# Nanobody design against a Myxococcota PAS domain-containing protein

Target sequence: MADDVTLQQLVDALPPRIWYLTSNGQDMWCRRPYGFLFSTGQSAEEFAKAMGTGEELFAVGLDVGNLISDEMLDGLRNTAVTRLFIDPAIDPATGDVHGKILRLSPLT

Starting nanobody, numbered sequentially: QVQLVESGGGLVQPGGSLRLSCAASGFIRKGSALNWVRQPPGKGLEWVSGIDVNINFPTYADSVEGRFTIIRDNDKKMVYLQMTSLKTEDTAVYYCAKDGPGKLFQDGDDIGLNSEGQGTQVTVSS

Predicted structure:
């Protein structure tokens, strides 16, 4: 069972630049309770294509220092995203999603 | 346009089990998810569980994880919610809904459920 991480611990564990999927360049695409982060734009777009959303979503990169901006944090908390799936990938034989899962602190 | 019909509700005692069914007919776009949401008496809608239609990615609310299992059968165009270890707080009308929490930040809760079906009543009582 994974321990909760704070957002500062998340920022410390990520590469300096990370990517998310979006339909409008501002809002992070999610699936409750998961938000999705990628270490490259290409892996983000490959995941969207495998999910069947590749035509509607595109990858946006951001510096991880900006991830703790008030706007991104408020957005995550307001969507009830409580977990982050890092570099998710779909096993083509089974359809299962694999990757690292981090559980965000539930308060605040 | 998809039509979703819920069934399988009933009256059970605490600790009991029940399996809900959602029959889907019509078009469901690739990349969509099917979800279970519930409305307890006198309260708003609460998301319970979801599963994507084309990948194996089941998700659960913390309050039901470990007790409920969502199951998809694409051949029968069915989604099920297997509920075990039921508690009185699980009492609610349960609805099946398409395109659940894939919504972005802008609208908050994007579960638009009141018009899709009549729901199925689950009552957990001693």

All structures and outcomes here are computed rather than measured, and real binding may differ.

## CDR3 and CDR1

The first step makes the binder swaps L104V and Q106L in CDR3, where L104 rests on target M28 and W29, and Q106 grazes target D27. The predicted effect is neutral, so the starting design remains the current lead. V104 adds target D27 and L106 meets target Q26 and D27, but losses elsewhere, including a backbone hydrogen bond to target G95, may offset this.

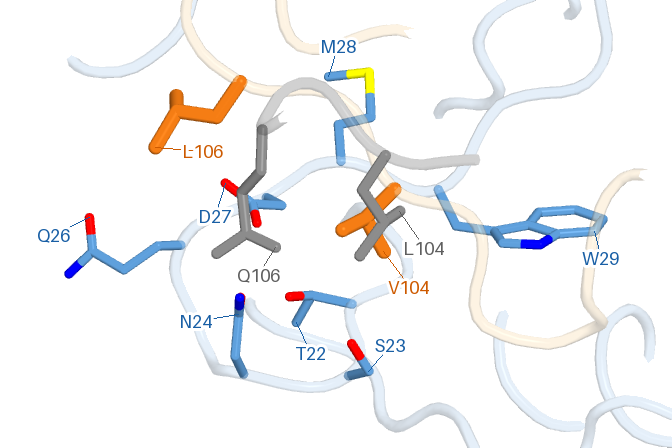
L104V and Q106L, with old side chains gray and new ones orange, near target Q26, D27, M28 and W29 in blue. The close-ups each come from a single predicted structure, whose polar contacts are dashed; the text follows the consensus of the predictions, so the two can differ.

Next come G31Q in CDR1 and G102Y and F105L in CDR3. The glycine backbones hydrogen-bond to target R31 and W29 respectively, while F105 lies against target M28, M72, G75, L76 and T79. This variant is a poorer predicted binder and is dropped. Q31 bonds to target E56 and Y102 reaches target T79, but the binder shifts and L105 has no stable partner, suggesting that CDR3 is unseated.

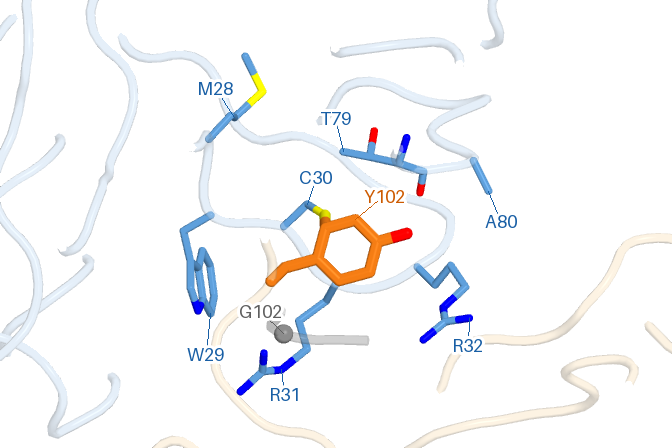
G102Y with target M28, W29, R32 and T79.

F105L returns with Q106S and D109A, replacing that same ring, the glutamine beside target D27 and an aspartate with no lasting contact. Predicted binding is about unchanged, and the lead stays. L105 touches target M28, L76 and T79 and bonds to the M28 backbone, while S106 bonds to target D27. These bonds may make up for the smaller hydrophobic surface.

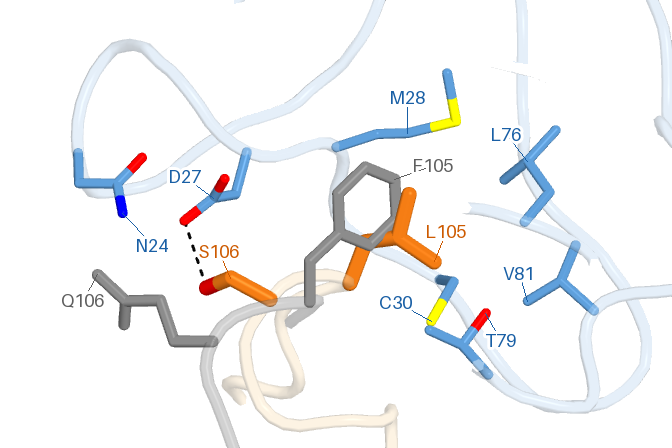
F105L and Q106S with target D27, M28, L76 and T79.

G31R and G108L replace the glycine bonded to target R31 and another that brushes target R32. By the model, the result is less likely to bind. The new arginine forms a salt bridge with target E56 and L108 meets target R32 and A80, while binder K30 loses target G52 and F105 loses target M72. The added bulk may disturb both loops.

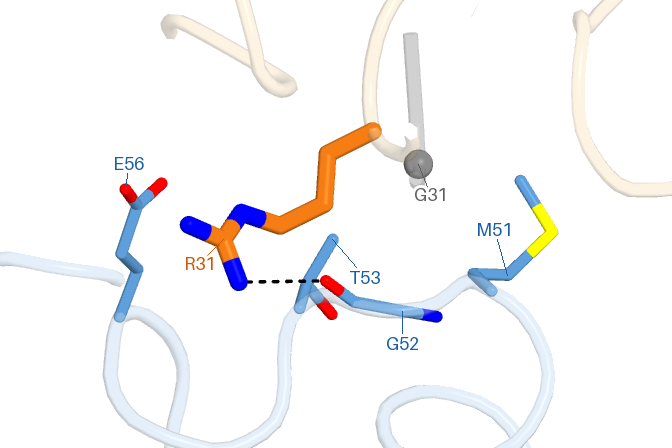
G31R beside target G52, T53 and E56.

The next step combines A33R, G102M and F105H. In the lead, A33 touches target R31, G102 bonds to target W29, and F105 covers the patch around target L76. The predicted effect is neutral, and nothing is kept. In a shifted pose, H105 disengages and M102 settles against target M28, C30, L76, T79 and V81, perhaps standing in for the ring. Binder R33 brings a like charge near target R31, which also gains a salt bridge with binder D99.

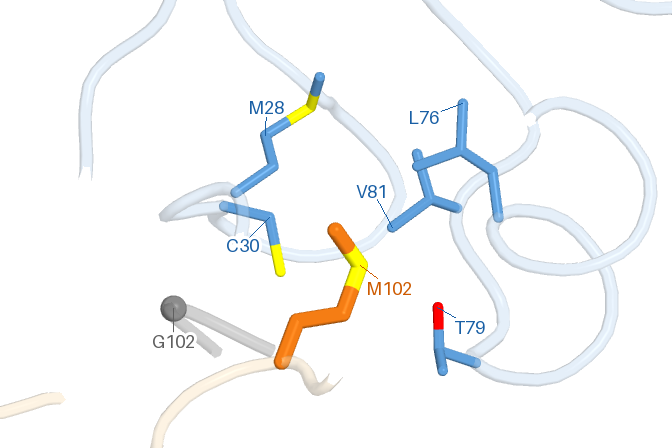
G102M with target M28, C30, L76, T79 and V81, the old binder laid onto the new pose.

## The edge of CDR2 and the neighbouring loops

G31D, at the glycine bonded to target R31, is paired with T59M. Binder T59 bonds to the backbone of target R32 and lies along R32, P33 and Y34. The predicted effect is negative. The model cannot place this binder reliably, so contacts offer no explanation.

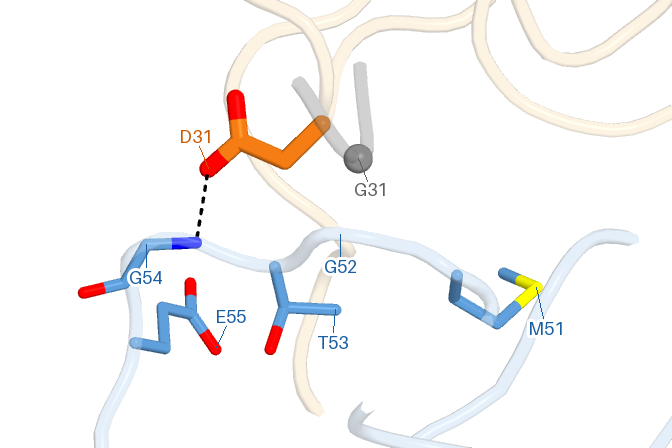
G31D near target M51, G52 and T53.

T59Q and F105L alter the same threonine and the ring beside target M28 and L76. The variant is about as likely to bind, by the model, and is not adopted. Q59 keeps target P33 and Y34 but loses the hydrogen bond, while L105 again bonds to the target M28 backbone. Gain and loss may balance.

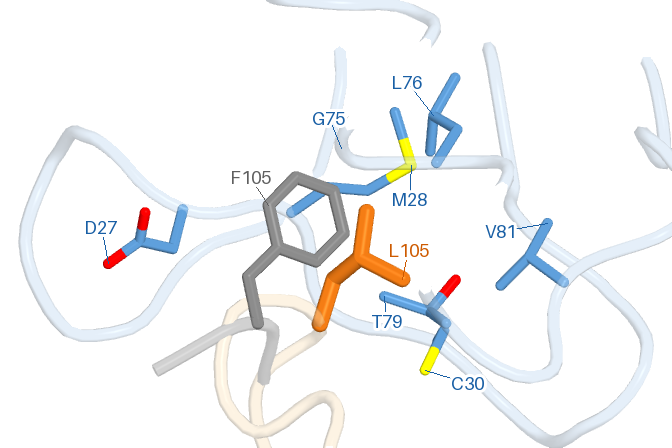
F105L among target M28, L76, T79 and V81.

## Along CDR3

Q106G and I111L change the glutamine that skims target D27 and an isoleucine with no persistent contact. This design is a better predicted binder and becomes the current lead, carrying both swaps forward. Both new residues lightly touch target R32. Binder W47, P101 and F105 gain target P33, E56 and R32 respectively, though F105 leaves target M72 and G75, and L104 leaves target M28. Glycine's flexibility may let the loop resettle, but neither swap is tested alone.

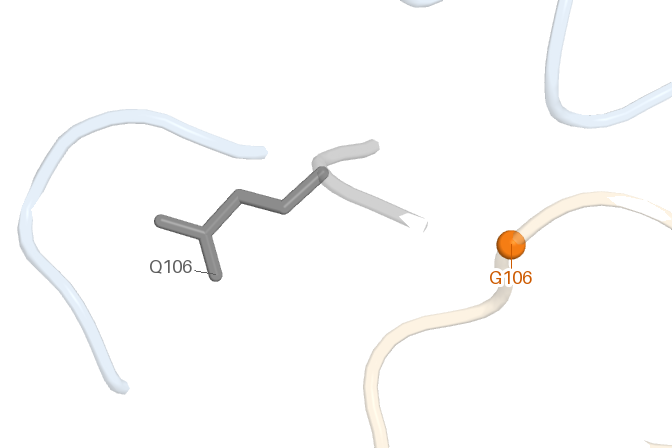
Q106G with the old binder laid onto the new pose and no target residue close enough to draw.

N54L, G102F and D109S follow. N54 in CDR2 bonds to the backbone of target M51, G102 now sits loosely by target S23, W29, E56 and L57, and D109 has no regular partner. The predicted effect is negative. The binder moves and F102 occupies the patch around target M28 and L76, but the M51 bond goes, as do binder N56's bonds to target G95 and D96. Those losses may outweigh the new hydrophobic contact.

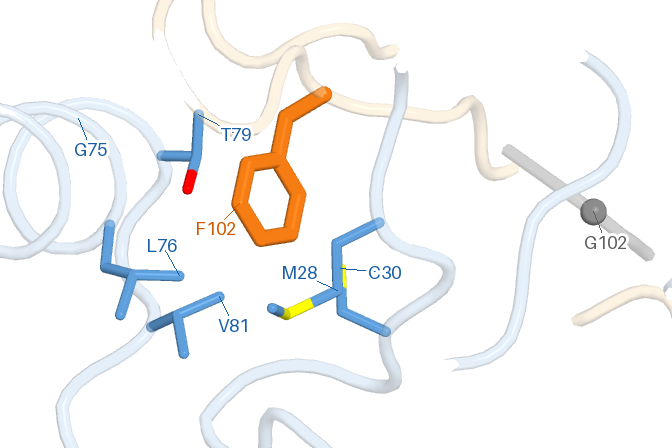
G102F with target M28, C30, L76 and V81, the old binder overlaid on the new pose.

G31N, A33Q and G102N put amides at two positions touching target R31 and at the glycine near target W29. The model makes this variant less likely to bind. N31 adds a bond to the target G52 backbone and Q33 stays on target R31, but N102 finds no partner and binder P101 loses target T53 and E56. Larger residues may crowd the proline away.

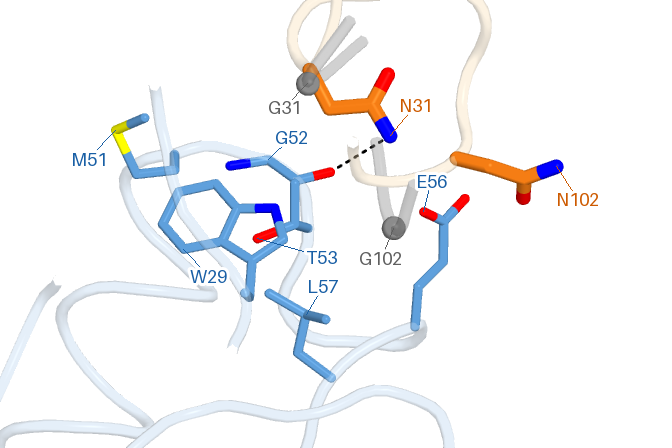
G31N and G102N near target W29, G52, T53 and E56.

## CDR2 together with CDR3

N54L and G102F recur without D109S, again replacing the asparagine bonded to target M51 and the glycine near target W29. The pair gives a poorer predicted binder, so D109S is not needed for a decline. F102 meets target C30, R32, T79 and V81, while binder P101 loses target T53 and E56. Leucine's side chain cannot supply the hydrogen bond to M51, which plausibly contributes.

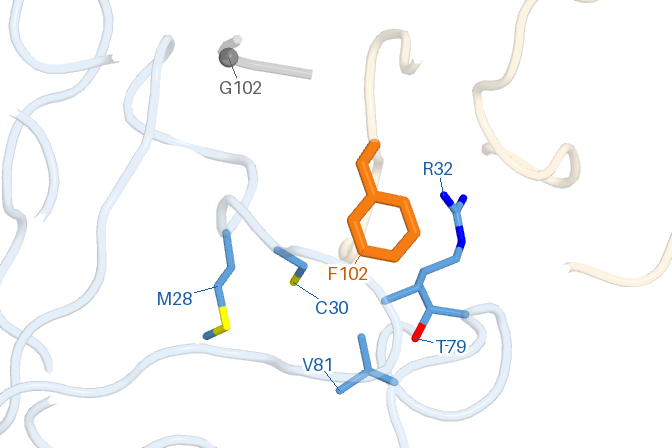
G102F with target C30, R32, T79 and V81, the old binder superposed on the new pose.

I55W and L104R replace two aliphatic residues: I55 touches target M51 and I90, and L104 touches target N24 and W29. Binding is less likely, by the model. W55 keeps its partners and adds target A50 and G95, while R104 retains only W29. The contacts do not clearly explain the decline, though the bulky ring or the new charge may fit poorly.

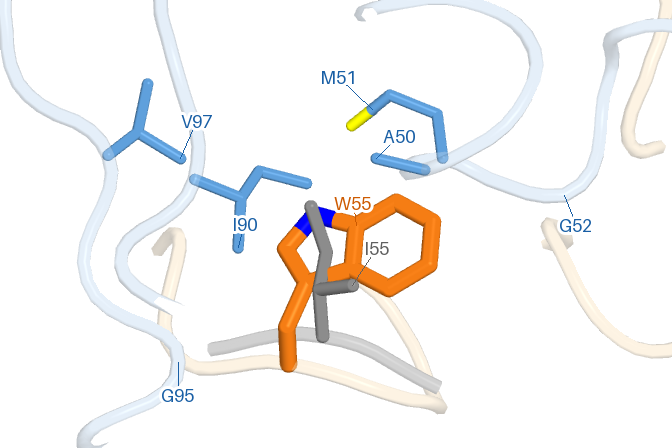
I55W against target A50, M51, I90 and G95.

The next swaps are S32E, F57I and L104Q. S32 grazes target R31, F57 nestles among target R31, Y34, F36, F85 and V97, and L104 lies by target N24 and W29. The predicted effect is strongly negative. No reliable complex emerges, leaving the cause open among an added charge, a lost ring and a more polar CDR3.

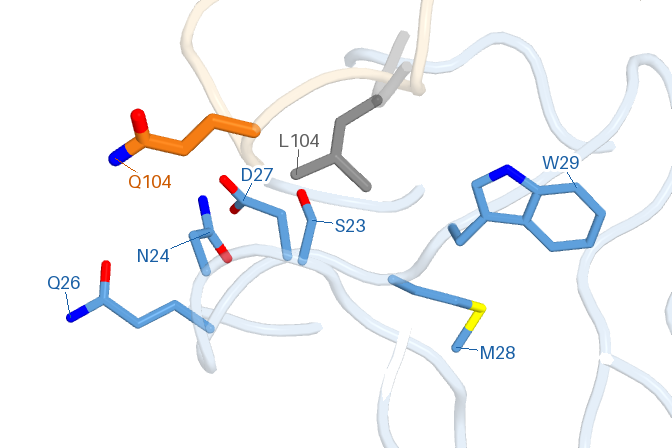
L104Q near target N24, M28 and W29, the variant laid onto the earlier design's pose.

G31K, F57L and F105V change the glycine bonded to target R31, the ring beside target Y34 and F36, and the ring now on target C30 and R32. This is a far poorer predicted binder. L57 keeps most of its partners and V105 bonds to the target M28 backbone. However, K31 loses the backbone bond, binder R29 its salt bridge to target E56, and binder K30 and A33 their contacts, which points to a displaced CDR1.

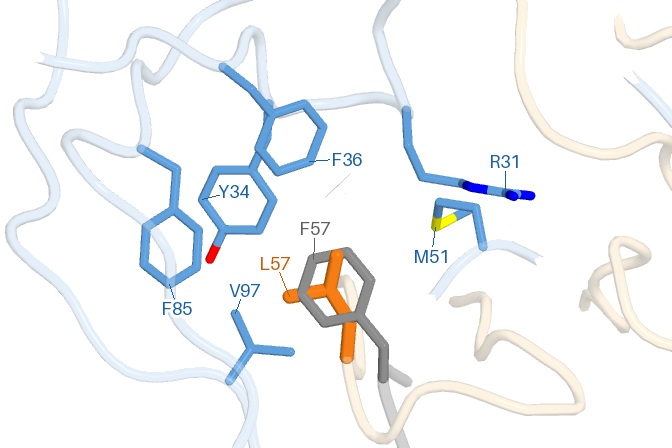
F57L among target Y34, F36, F85 and V97.

F57L is then combined with I55L and D107F. In the lead, I55 touches target M51 and I90, F57 sits in the aromatic cluster around target Y34, and D107 has no settled contact. The design is far more likely to bind, by the model, and becomes the current lead with all three swaps.

In a new pose, L55 meets target I90 and V97, L57 meets target Y34 and V97, and F107 remains unengaged. Binder D99 gains a salt bridge to target R31 and G100 a backbone bond to target R32, although N54 releases target M51. The benefit probably comes from reseating the binder, and no single swap can be credited.

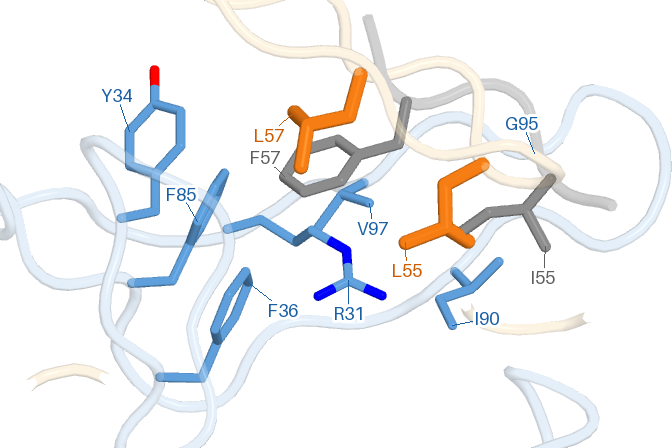
F57L and I55L with target Y34, F36, I90 and V97.

## The CDR3 tip and the target helix

K103L and F105V are tried on this lead. K103 forms a salt bridge with target D27 and backbone bonds with the target's helical L76 and T79, while F105 now has no stable contact. The predicted effect is large and negative. The pose changes, L103 moves to target C30 and R32, V105 takes up target L76 and T79, and binder G100 loses its bond to target R32. Removing the lysine's charge may release the loop from its position.

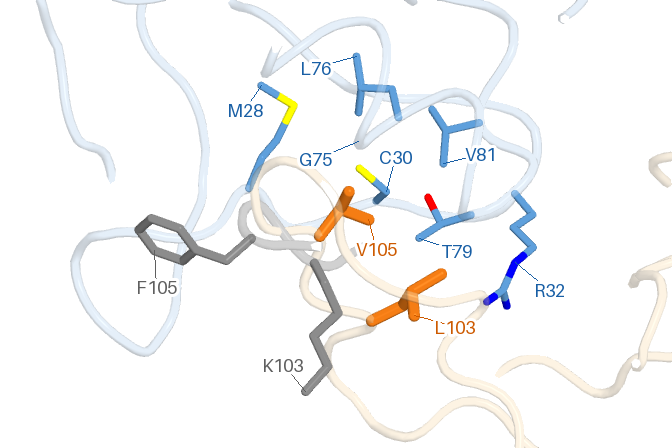
K103L and F105V with target C30, R32, L76 and T79, the old binder laid onto the new pose.

G102F and K103L replace the glycine now bonded to the target M28 backbone and the lysine paired with target D27. The result is a far poorer predicted binder. F102 only skims target W29 and L103 target M28, while binder G100 and P101 lose their bonds to target R32 and L104 leaves target L76. Both K103L variants fare badly, which implicates the lysine without isolating it.

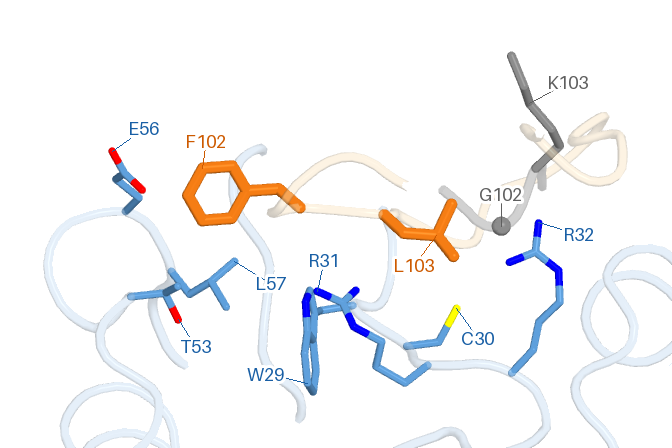
G102F and K103L near target W29, C30, R31 and R32, the old binder overlaid on the new pose.

## The whole interface

The best design overall carries I55L, F57L, Q106G, D107F and I111L and is a far better predicted binder than the start.

Its sequence: QVQLVESGGGLVQPGGSLRLSCAASGFIRKGSALNWVRQPPGKGLEWVSGIDVNLNLPTYADSVEGRFTIIRDNDKKMVYLQMTSLKTEDTAVYYCAKDGPGKLFGFGDDLGLNSEGQGTQVTVSS

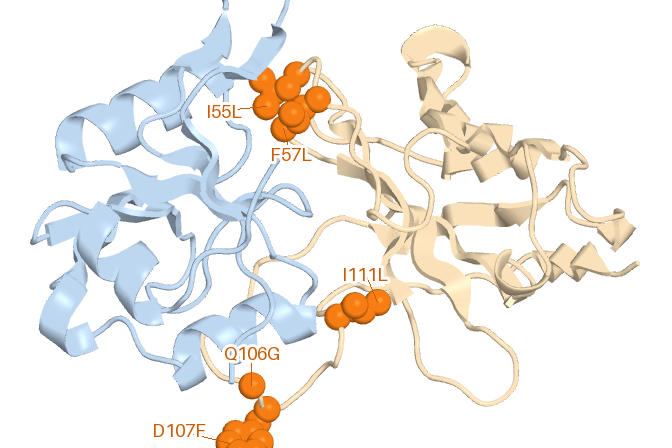
The final complex, with the target pale blue, the binder pale orange and the side chains that differ from the start as orange spheres.

The predictions favor a binder that surrounds target R31 and R32. Acidic binder D52 and D99 pair with R31, the backbone of binder G31 bonds to it, and the backbones of binder G100, P101 and L111 bond to R32. At the CDR3 tip they favor glycine at 102, a positive lysine at 103 facing target D27, and a hydrophobic leucine at 104 against target Y20, M28, M72 and L76.

Around CDR2, the favored design sets medium-sized hydrophobic residues at 55 and 57 against target Y34, I90 and V97. Polar binder N56 and T59 supply hydrogen bonds, and acidic D62 pairs with target R83 and R103.

The predictions argue against replacing binder G31 or K103, since every such variant does worse, and against aromatic residues at 102, though all these swaps come with others. Binder position 105 is more forgiving in the starting design. Extra contacts from a bigger side chain are a poor guide, because the predicted gains accompany changes in how the loops sit as a whole.